# Reading the nanobody interface on SKIP4

This site on SKIP4, an F-box/kelch-repeat protein from Arabidopsis thaliana, mixes aromatic and aliphatic side chains with charged groups and exposed backbone. A binder has to cover the nonpolar surface while leaving each polar group either a partner or access to water.

Target sequence: MACIVEDPQRAGQSNETQIALISGVPDDISKSCLARVPREYHMAMKCVSRRWRDFVCSDEMCDYRNEFNLAESWIYALCRDISGGVFLHMLNPFSSRRSWKRINDYPYIPMREGMGFAVLGKRLFVLGGCGWLEDATDEIYCYDAAMNTWFDVVPPLSTKRCYFACETLDGKIIAIGGLGLNPNAKRTWDIYDPLTRTCKSCSDVNIVPEMEDSFVMDGRIYIRGGVGGSSTAVYSASSGIWERMDDDMASGWRGPAVVVAGDLYVLDQTFGAKLTMWCKDTRMWIHIGKLSQLVMKQPCRLVSIGNSIFVIGKDCSTVVIDVENVRKNKMNGVMVCSSIPKTWDDDIDVISCKSVAI

Starting nanobody: QVQLQESGGGLVQPGGSLRLSCAASGFTFFIHEMSWVRQAPGEGREWVSAISGYGGSTYYADSVKGRFTIARDNVKNTLYLLMDSLKSDDTAVYYCARSTFNWGYLILFDIWGQGTQVTVSS

The predicted pose of the binder on its target:
Amino acid sequence: MACIVEDPQRAGQSNETQIALISGVPDDISKSCLARVPREYHMAMKCVSRRWRDFVCSDEMCDYRNEFNLAESWIYALCRDISGGVFLHMLNPFSSRRSWKRINDYPYIPMREGMGFAVLGKRLFVLGGCGWLEDATDEIYCYDAAMNTWFDVVPPLSTKRCYFACETLDGKIIAIGGLGLNPNAKRTWDIYDPLTRTCKSCSDVNIVPEMEDSFVMDGRIYIRGGVGGSSTAVYSASSGIWERMDDDMASGWRGPAVVVAGDLYVLDQTFGAKLTMWCKDTRMWIHIGKLSQLVMKQPCRLVSIGNSIFVIGKDCSTVVIDVENVRKNKMNGVMVCSSIPKTWDDDIDVISCKSVAI
Amino acid sequence: QVQLQESGGGLVQPGGSLRLSCAASGFTFFIHEMSWVRQAPGEGREWVSAISGYGGSTYYADSVKGRFTIARDNVKNTLYLLMDSLKSDDTAVYYCARSTFNWGYLILFDIWGQGTQVTVSS
């Protein structure tokens, strides 16, 4: 998908006569050079020319950076302040001065709870939710992290939802269960594809998520609801079938979860906060280490980049855990932690976190 | 000066009809995709219809298919929306907008009109 330019559509053939990206350099070489510039400078690059802006925002640049392992993952936190306002914070974890920055709030996202938060490529989606004393909505907002702007028009969900599971799988956003206009209605889920305007609403009497958390692993969406994981379900994308979760896996899923290199990690909230890992081979939970309540206020959200887990709590206070040794050995829990200061804004809650690689 | 100015809104009874106009100035109108977008009080923006440059293809939201017709006059630099069989759900401020970027069915606009109110009430 390319940016729309003001030039005539037939001017696409005249693009062969446009000014070179870099004077005296073939465009393919110029693109190779531009694609290697660190992401923190991409906003400045957009100011050089229209051709530079179009390339920086393009799928071609993202594809090149992914192919050559140049993509940089930044973290985006969906946040709520004390007044109920909803907004995004962004973290460049590779910066020497790692700090959270607030993203422009335009367009205005209404004050809502129970929203879904999902990523498709370089785009972040905020889906559904409900206002104070209001029923659920089907509205969706989309932020493009390469263009650094919100879309003006985003097709809605087919079903109004709040407090639902929301994950990206196979290039589509899947919104599962939750509350709506008829809370006793059939158990439903939507498959949302903005490229084809496909938003199918499906139902299955076997899904009953009172949604609290979810994750994606091995082509499946794992869903937990209720206290202690008492209500769990698994959706298999390849078969379209709902499956039962492994009882041993479910019993240890007692807090926020994240997947690192195919391995499931959970911050177990039973007493204090302890990081555990699900070992597929032995079907056992392995203790990694414990986070002090003095270091991190709950509730926390987890996101991973490489072999690092970012534990993000109130005011975006963040602890970074390196799990490389545990992943390689699967039996030893030596944690290496660093921290990132909270935001300067006080009394903000983190609703959800995702990473976007560009 | 790049401008879009809507007109033709008003109060109408259910089942009635209205014709909205949008006068464009300050840019080469005929090459651009143009859209109608509406916003009811307290609701998000809802895309209604689009027409591609050069008087090409027309597109409609499911909620208005068969009832609304988008058209453009590239000589007069004017965009139209003919609305028939109006319902109370059609009550909104209607905006004329110029598209700058599409990703699938997601749309960015760089120029907006001031809007014209359409009210459908019995």

Numbering runs sequentially along each chain and follows no antibody scheme. All structures and outcomes here are computed predictions, and none comes from an experiment. Each step alters the reference, meaning the best design so far, and is compared with it.

At the start, the binder's third hypervariable loop, CDR3, supplies most contacts. It lies against two stretches of the target, Met147 to Pro155 and Pro194 to Arg197.

## The front of CDR3

Step 1 combines F101D and G104L and is far inferior by the score. In the reference, binder Phe101 rests against target Met147 and Phe151, while binder Gly104 just grazes target Pro194 and Leu195. The variant cannot be placed reliably. A carboxylate may suit that nonpolar surface poorly, and leucine may restrict a loop shape that glycine allows, but the effects cannot be separated.

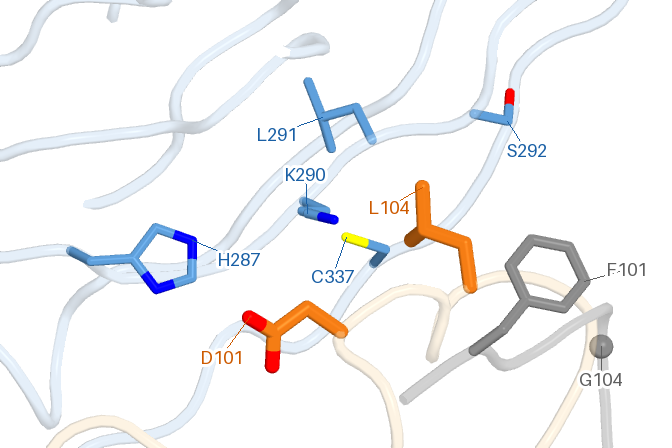
F101D and G104L near target His287, Lys290 and Leu291, with the old binder overlaid on the new pose, old side chains gray, new ones orange and target residues blue. Throughout, dashed lines are the polar contacts of just the one model drawn; the discussion ignores those that don't recur across predictions.

Step 2, F101W with Y105W, is also far inferior and yields no dependable pose. The original binder Tyr105 lies against target Pro155, Leu195, Thr196 and Arg197, with a backbone hydrogen bond to Pro194. Both changes preserve aromatic character, so the bulk or shape of tryptophan may be the difficulty at either position.

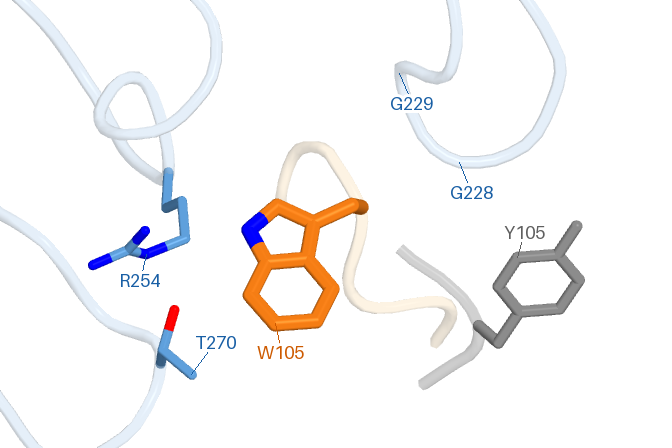
Y105W with target Gly228, Gly229, Arg254 and Thr270, the old binder overlaid on the new pose.

Step 3 makes F30S and F101Y, and the result is superior by the score. Both changes enter the reference. Binder Tyr101 keeps the contacts with target Met147 and Phe151 and adds a hydrogen bond to Arg123. The pose shifts, and binder Trp103 loses contact with target Phe125. Binder position 30 makes no consistent contact before or after, so the new hydroxyl is the likelier contributor, although it is not tested alone.

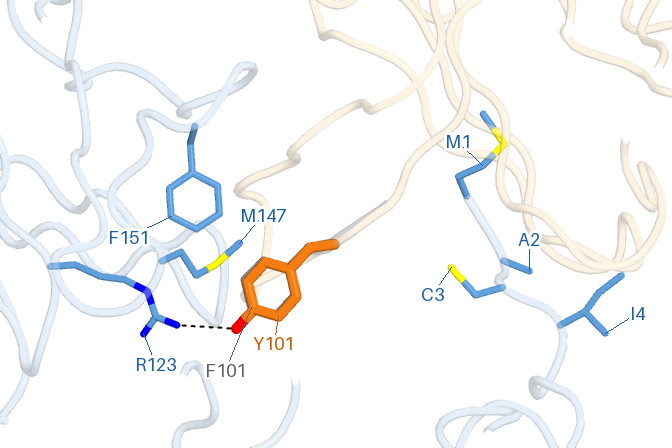
F101Y with target Arg123, Met147, Phe151 and the target's N-terminal residues.

## The middle of CDR3

In step 4, Y105H alone proves far inferior to the new reference. Binder Tyr105 spans target Pro155 and the Leu195 to Arg197 segment, whereas the histidine variant has no reliable placement. A smaller, more polar ring probably covers this surface less well.

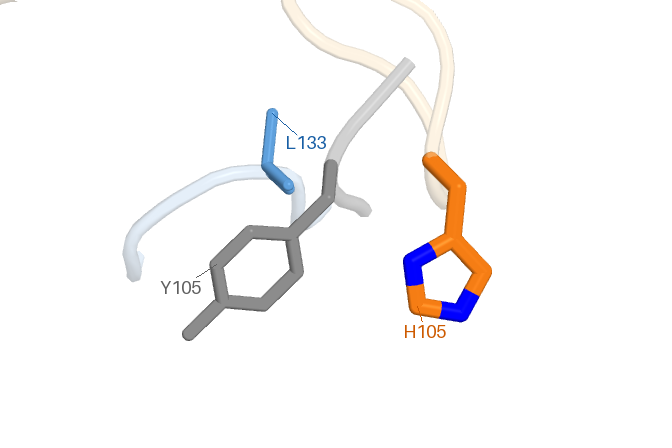
Y105H with target Leu133, the old binder overlaid on the new pose.

Pairing Y105D with F109Y in step 5 gives a far inferior design. In the reference, binder Phe109 touches target Asp152 and Val153, and its backbone hydrogen-bonds to Asp152. The variant's contacts are too uncertain to interpret. Losing the large ring at binder position 105 is a plausible cause, given step 4, which leaves the effect of F109Y unknown.

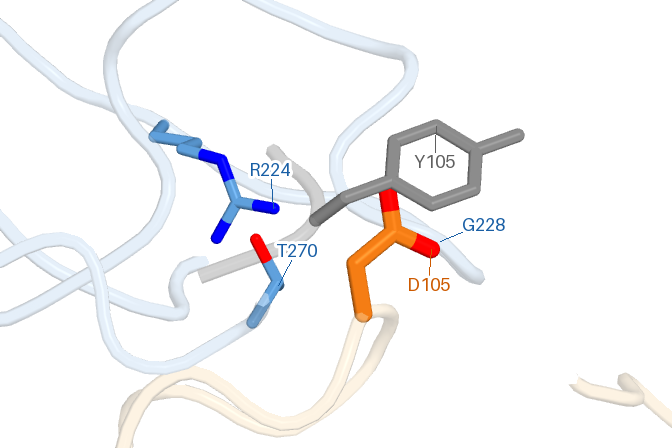
Y105D with target Arg224, Gly228 and Thr270, the old binder overlaid on the new pose.

## CDR3 along the target's Met147 to Pro155 stretch

Step 6 introduces S57F and L108F and is far inferior by the score. Binder Ser57, in CDR2, has no persistent target contact, while binder Leu108 sits against target Thr149 and Phe151. No trustworthy pose emerges afterward. A rigid ring may fit poorly where leucine lies, but the CDR2 change could also contribute.

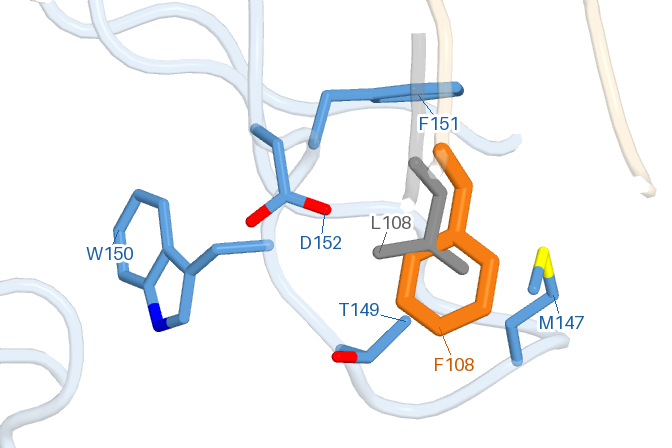
L108F with target Met147, Thr149, Trp150, Phe151 and Asp152.

With I107Y and L108M, step 7 is superior and becomes the reference. Binder Tyr107 retains isoleucine's backbone hydrogen bonds to target Asp152 and Val153, gives up its packing against Val153 and gains a hydrogen bond to Arg10. Binder Met108 reaches target Met147 as well as Thr149 and Phe151, perhaps because an unbranched, flexible chain follows this surface more easily. The pose moves, and binder Trp47 also leaves target Val153. The gain belongs to the two changes jointly.

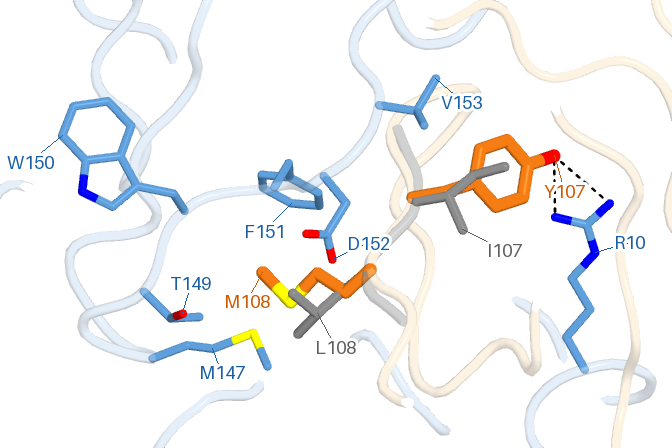
I107Y and L108M with target Arg10, Met147 and Thr149 through Val153.

Step 8, L106V with M108L, is far inferior by the score. Binder Leu106 nestles among target Phe125, Cys142, Phe151, Val154, Pro155 and Pro194, and the variant has no reliable pose. Valine is shorter and branches nearer the backbone, so it may underfill this hydrophobic pocket. Earlier references tolerate leucine at 108, which points toward L106V without isolating it.

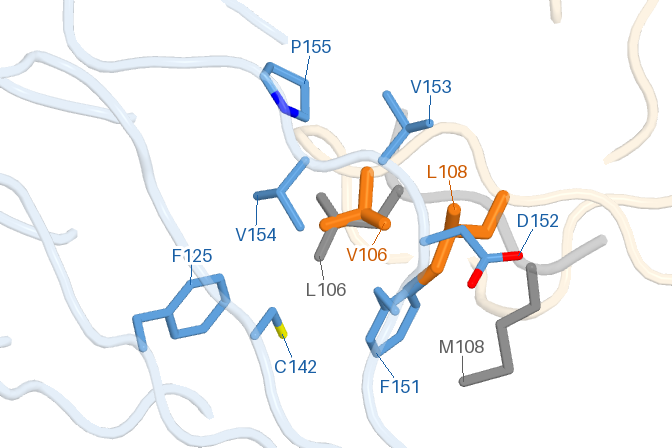
L106V and M108L with target Phe125, Cys142 and Phe151 through Pro155.

The single change Y107F in step 9 is superior by the score and is carried forward. Removing the hydroxyl removes the hydrogen bond to target Arg10, while the backbone bonds to target Asp152 and Val153 persist in a shifted pose. The Arg10 bond therefore appears dispensable. A polar contact may fail to repay the cost of shedding water, though the contacts alone do not explain this gain.

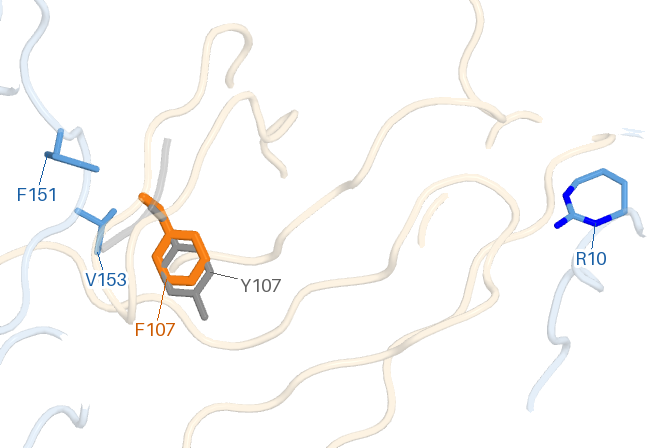
Y107F with target Arg10, Phe151 and Val153.

Step 10 joins Y105M to M108W, with a far inferior result. Binder Met105 keeps the backbone bond to target Pro194 and the contact with Arg197, but loses Leu195 and Thr196. Binder Met108 covers target Met147, Thr149, Trp150 and Phe151 in the reference, whereas tryptophan meets target Ala2 and Asp152 instead. In the altered pose, binder Glu33 gains a salt bridge to target Arg10 and a hydrogen bond to Gln13, and binder Glu43 approaches the like charge of target Asp138. The new polar bonds apparently cannot offset the packing lost at both positions.

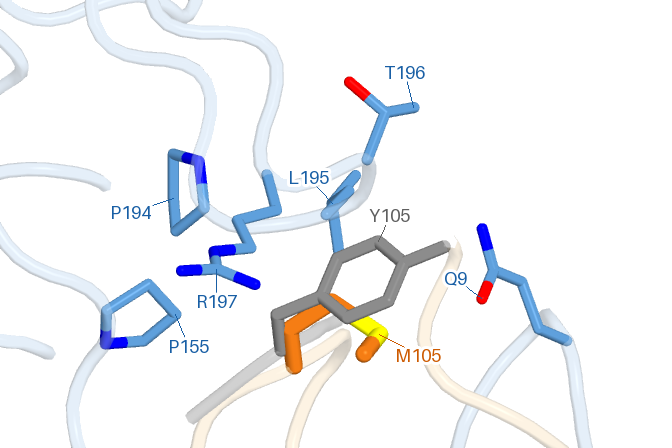
Y105M with target Gln9, Pro155 and Pro194 through Arg197.

F107W, in step 11, is far inferior by the score. The reference's Phe107 engages target Asp152 and Val153 through its backbone, and the tryptophan variant cannot be positioned with confidence. Since isoleucine, tyrosine and phenylalanine all support that pairing, the double ring may be too large to accommodate.

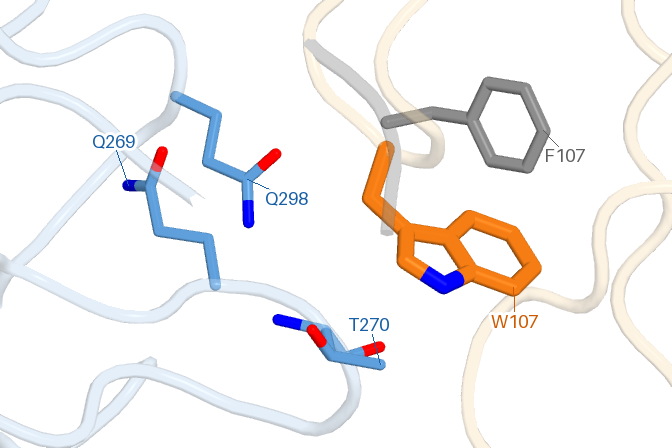
F107W with target Gln269, Thr270 and Gln298, the old binder overlaid on the new pose.

## The rim of the interface

Step 12 makes I31N in CDR1 and is about level by the score, so the reference stands. Binder Ile31 touches target Asp7 and Pro8 in the starting design, but by now has no lasting contact, and neither does asparagine. Elsewhere, binder Glu33 and Ala50 pick up target Ile4, and binder Trp47 meets target Ala2, without evident benefit.

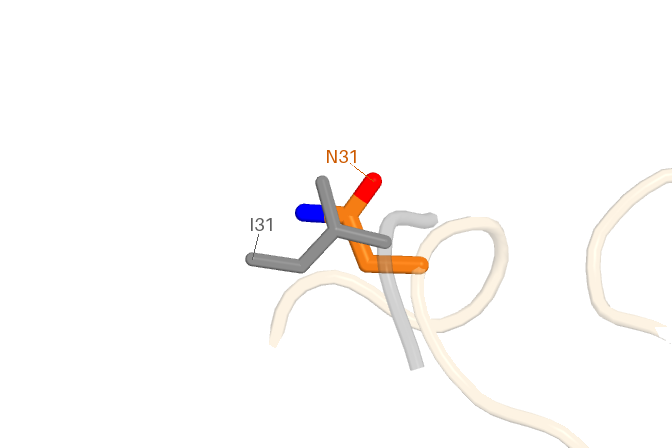
I31N, with no target residue near enough to be drawn.

In step 13, S57H is inferior to the reference. Histidine reaches target Gln9, where serine has no stable partner. Binder Tyr59 and Gly44 gain hydrogen bonds to target Gln9 and Glu139, respectively. However, the pose shifts: binder Tyr105 loses its backbone bond to target Pro194 and its contact with Leu195, and binder Glu43 nears target Asp138. The added rim contacts seem to come at the expense of more valuable central ones.

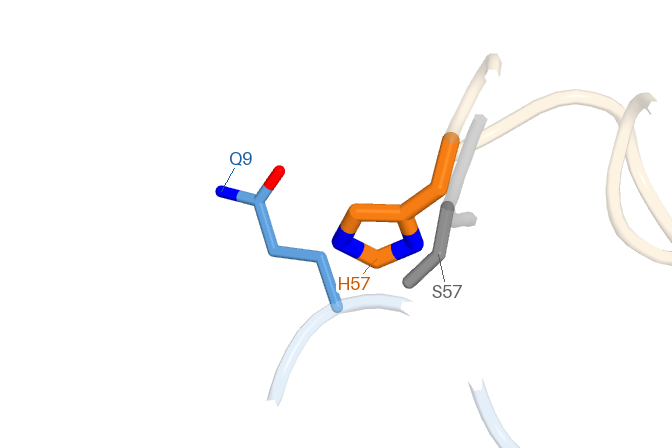
S57H with target Gln9.

Step 14, F109H, is roughly equal by the score and is not retained. Histidine keeps the backbone bond to target Asp152 and adds a side-chain hydrogen bond and packing there, while losing phenylalanine's contact with Val153. As the pose moves, CDR1 gains contacts with target Pro8 and Ala11. Meanwhile binder Trp103 leaves target Leu195, and binder Tyr105 leaves target Thr196 and Arg197. These gains and losses may cancel.

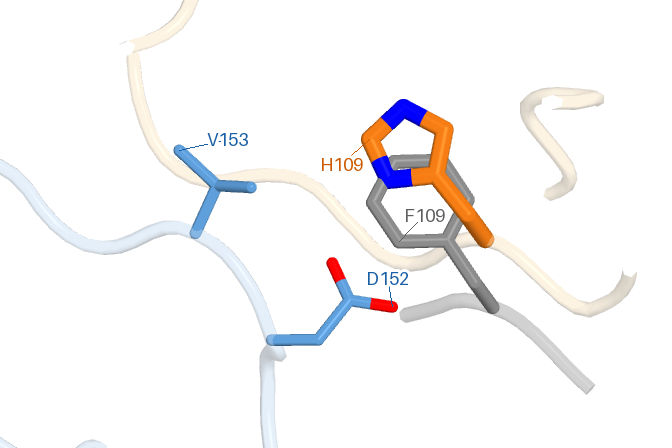
F109H with target Asp152 and Val153.

## The interface as a whole

The best design is that of step 9, which carries F30S, F101Y, I107F and L108M relative to the start. It is far superior to the start by the score, and its interface is predicted with confidence.

Final nanobody: QVQLQESGGGLVQPGGSLRLSCAASGFTFSIHEMSWVRQAPGEGREWVSAISGYGGSTYYADSVKGRFTIARDNVKNTLYLLMDSLKSDDTAVYYCARSTYNWGYLFMFDIWGQGTQVTVSS

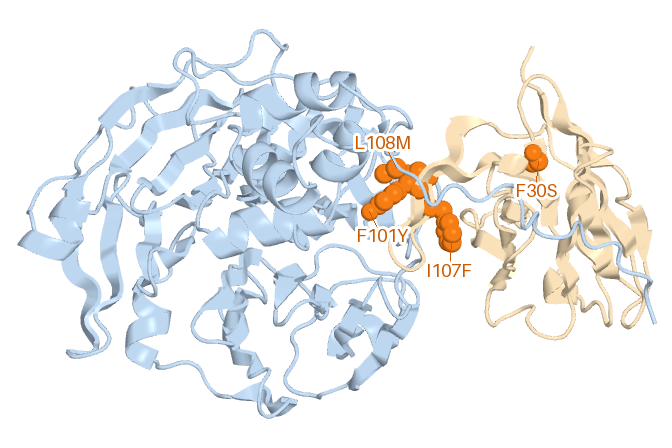
The final complex, with the target pale blue, the binder pale orange and side chains that differ from the start as orange spheres.

The predictions favor a binder whose CDR3 combines closely fitted nonpolar side chains with backbone hydrogen bonds. Binder Leu106 occupies the pocket around target Phe125 and Phe151. Binder Trp103, which is never varied, lies against target Arg123, Phe151, Pro194 and Leu195. Tyrosine is favored at binder position 101, where it can both pack and bond to target Arg123, and at 105, where it covers target Leu195 to Arg197. The preferred combination at binder positions 107 and 108 is phenylalanine followed by flexible methionine, while 109 accepts phenylalanine or histidine. The backbone bonds from binder positions 105, 107 and 109 to target Pro194, Asp152 and Val153 appear worth preserving.

On the binder, the predictions disfavor histidine at 105 or 57 and tryptophan at 107. Paired changes also suggest caution with aspartate or tryptophan at 101 and 105, methionine at 105, leucine at 104, valine at 106 and aromatic rings at 108. Extra contacts with the target's N-terminal segment bring no consistent predicted benefit, so the seating of CDR3 takes priority.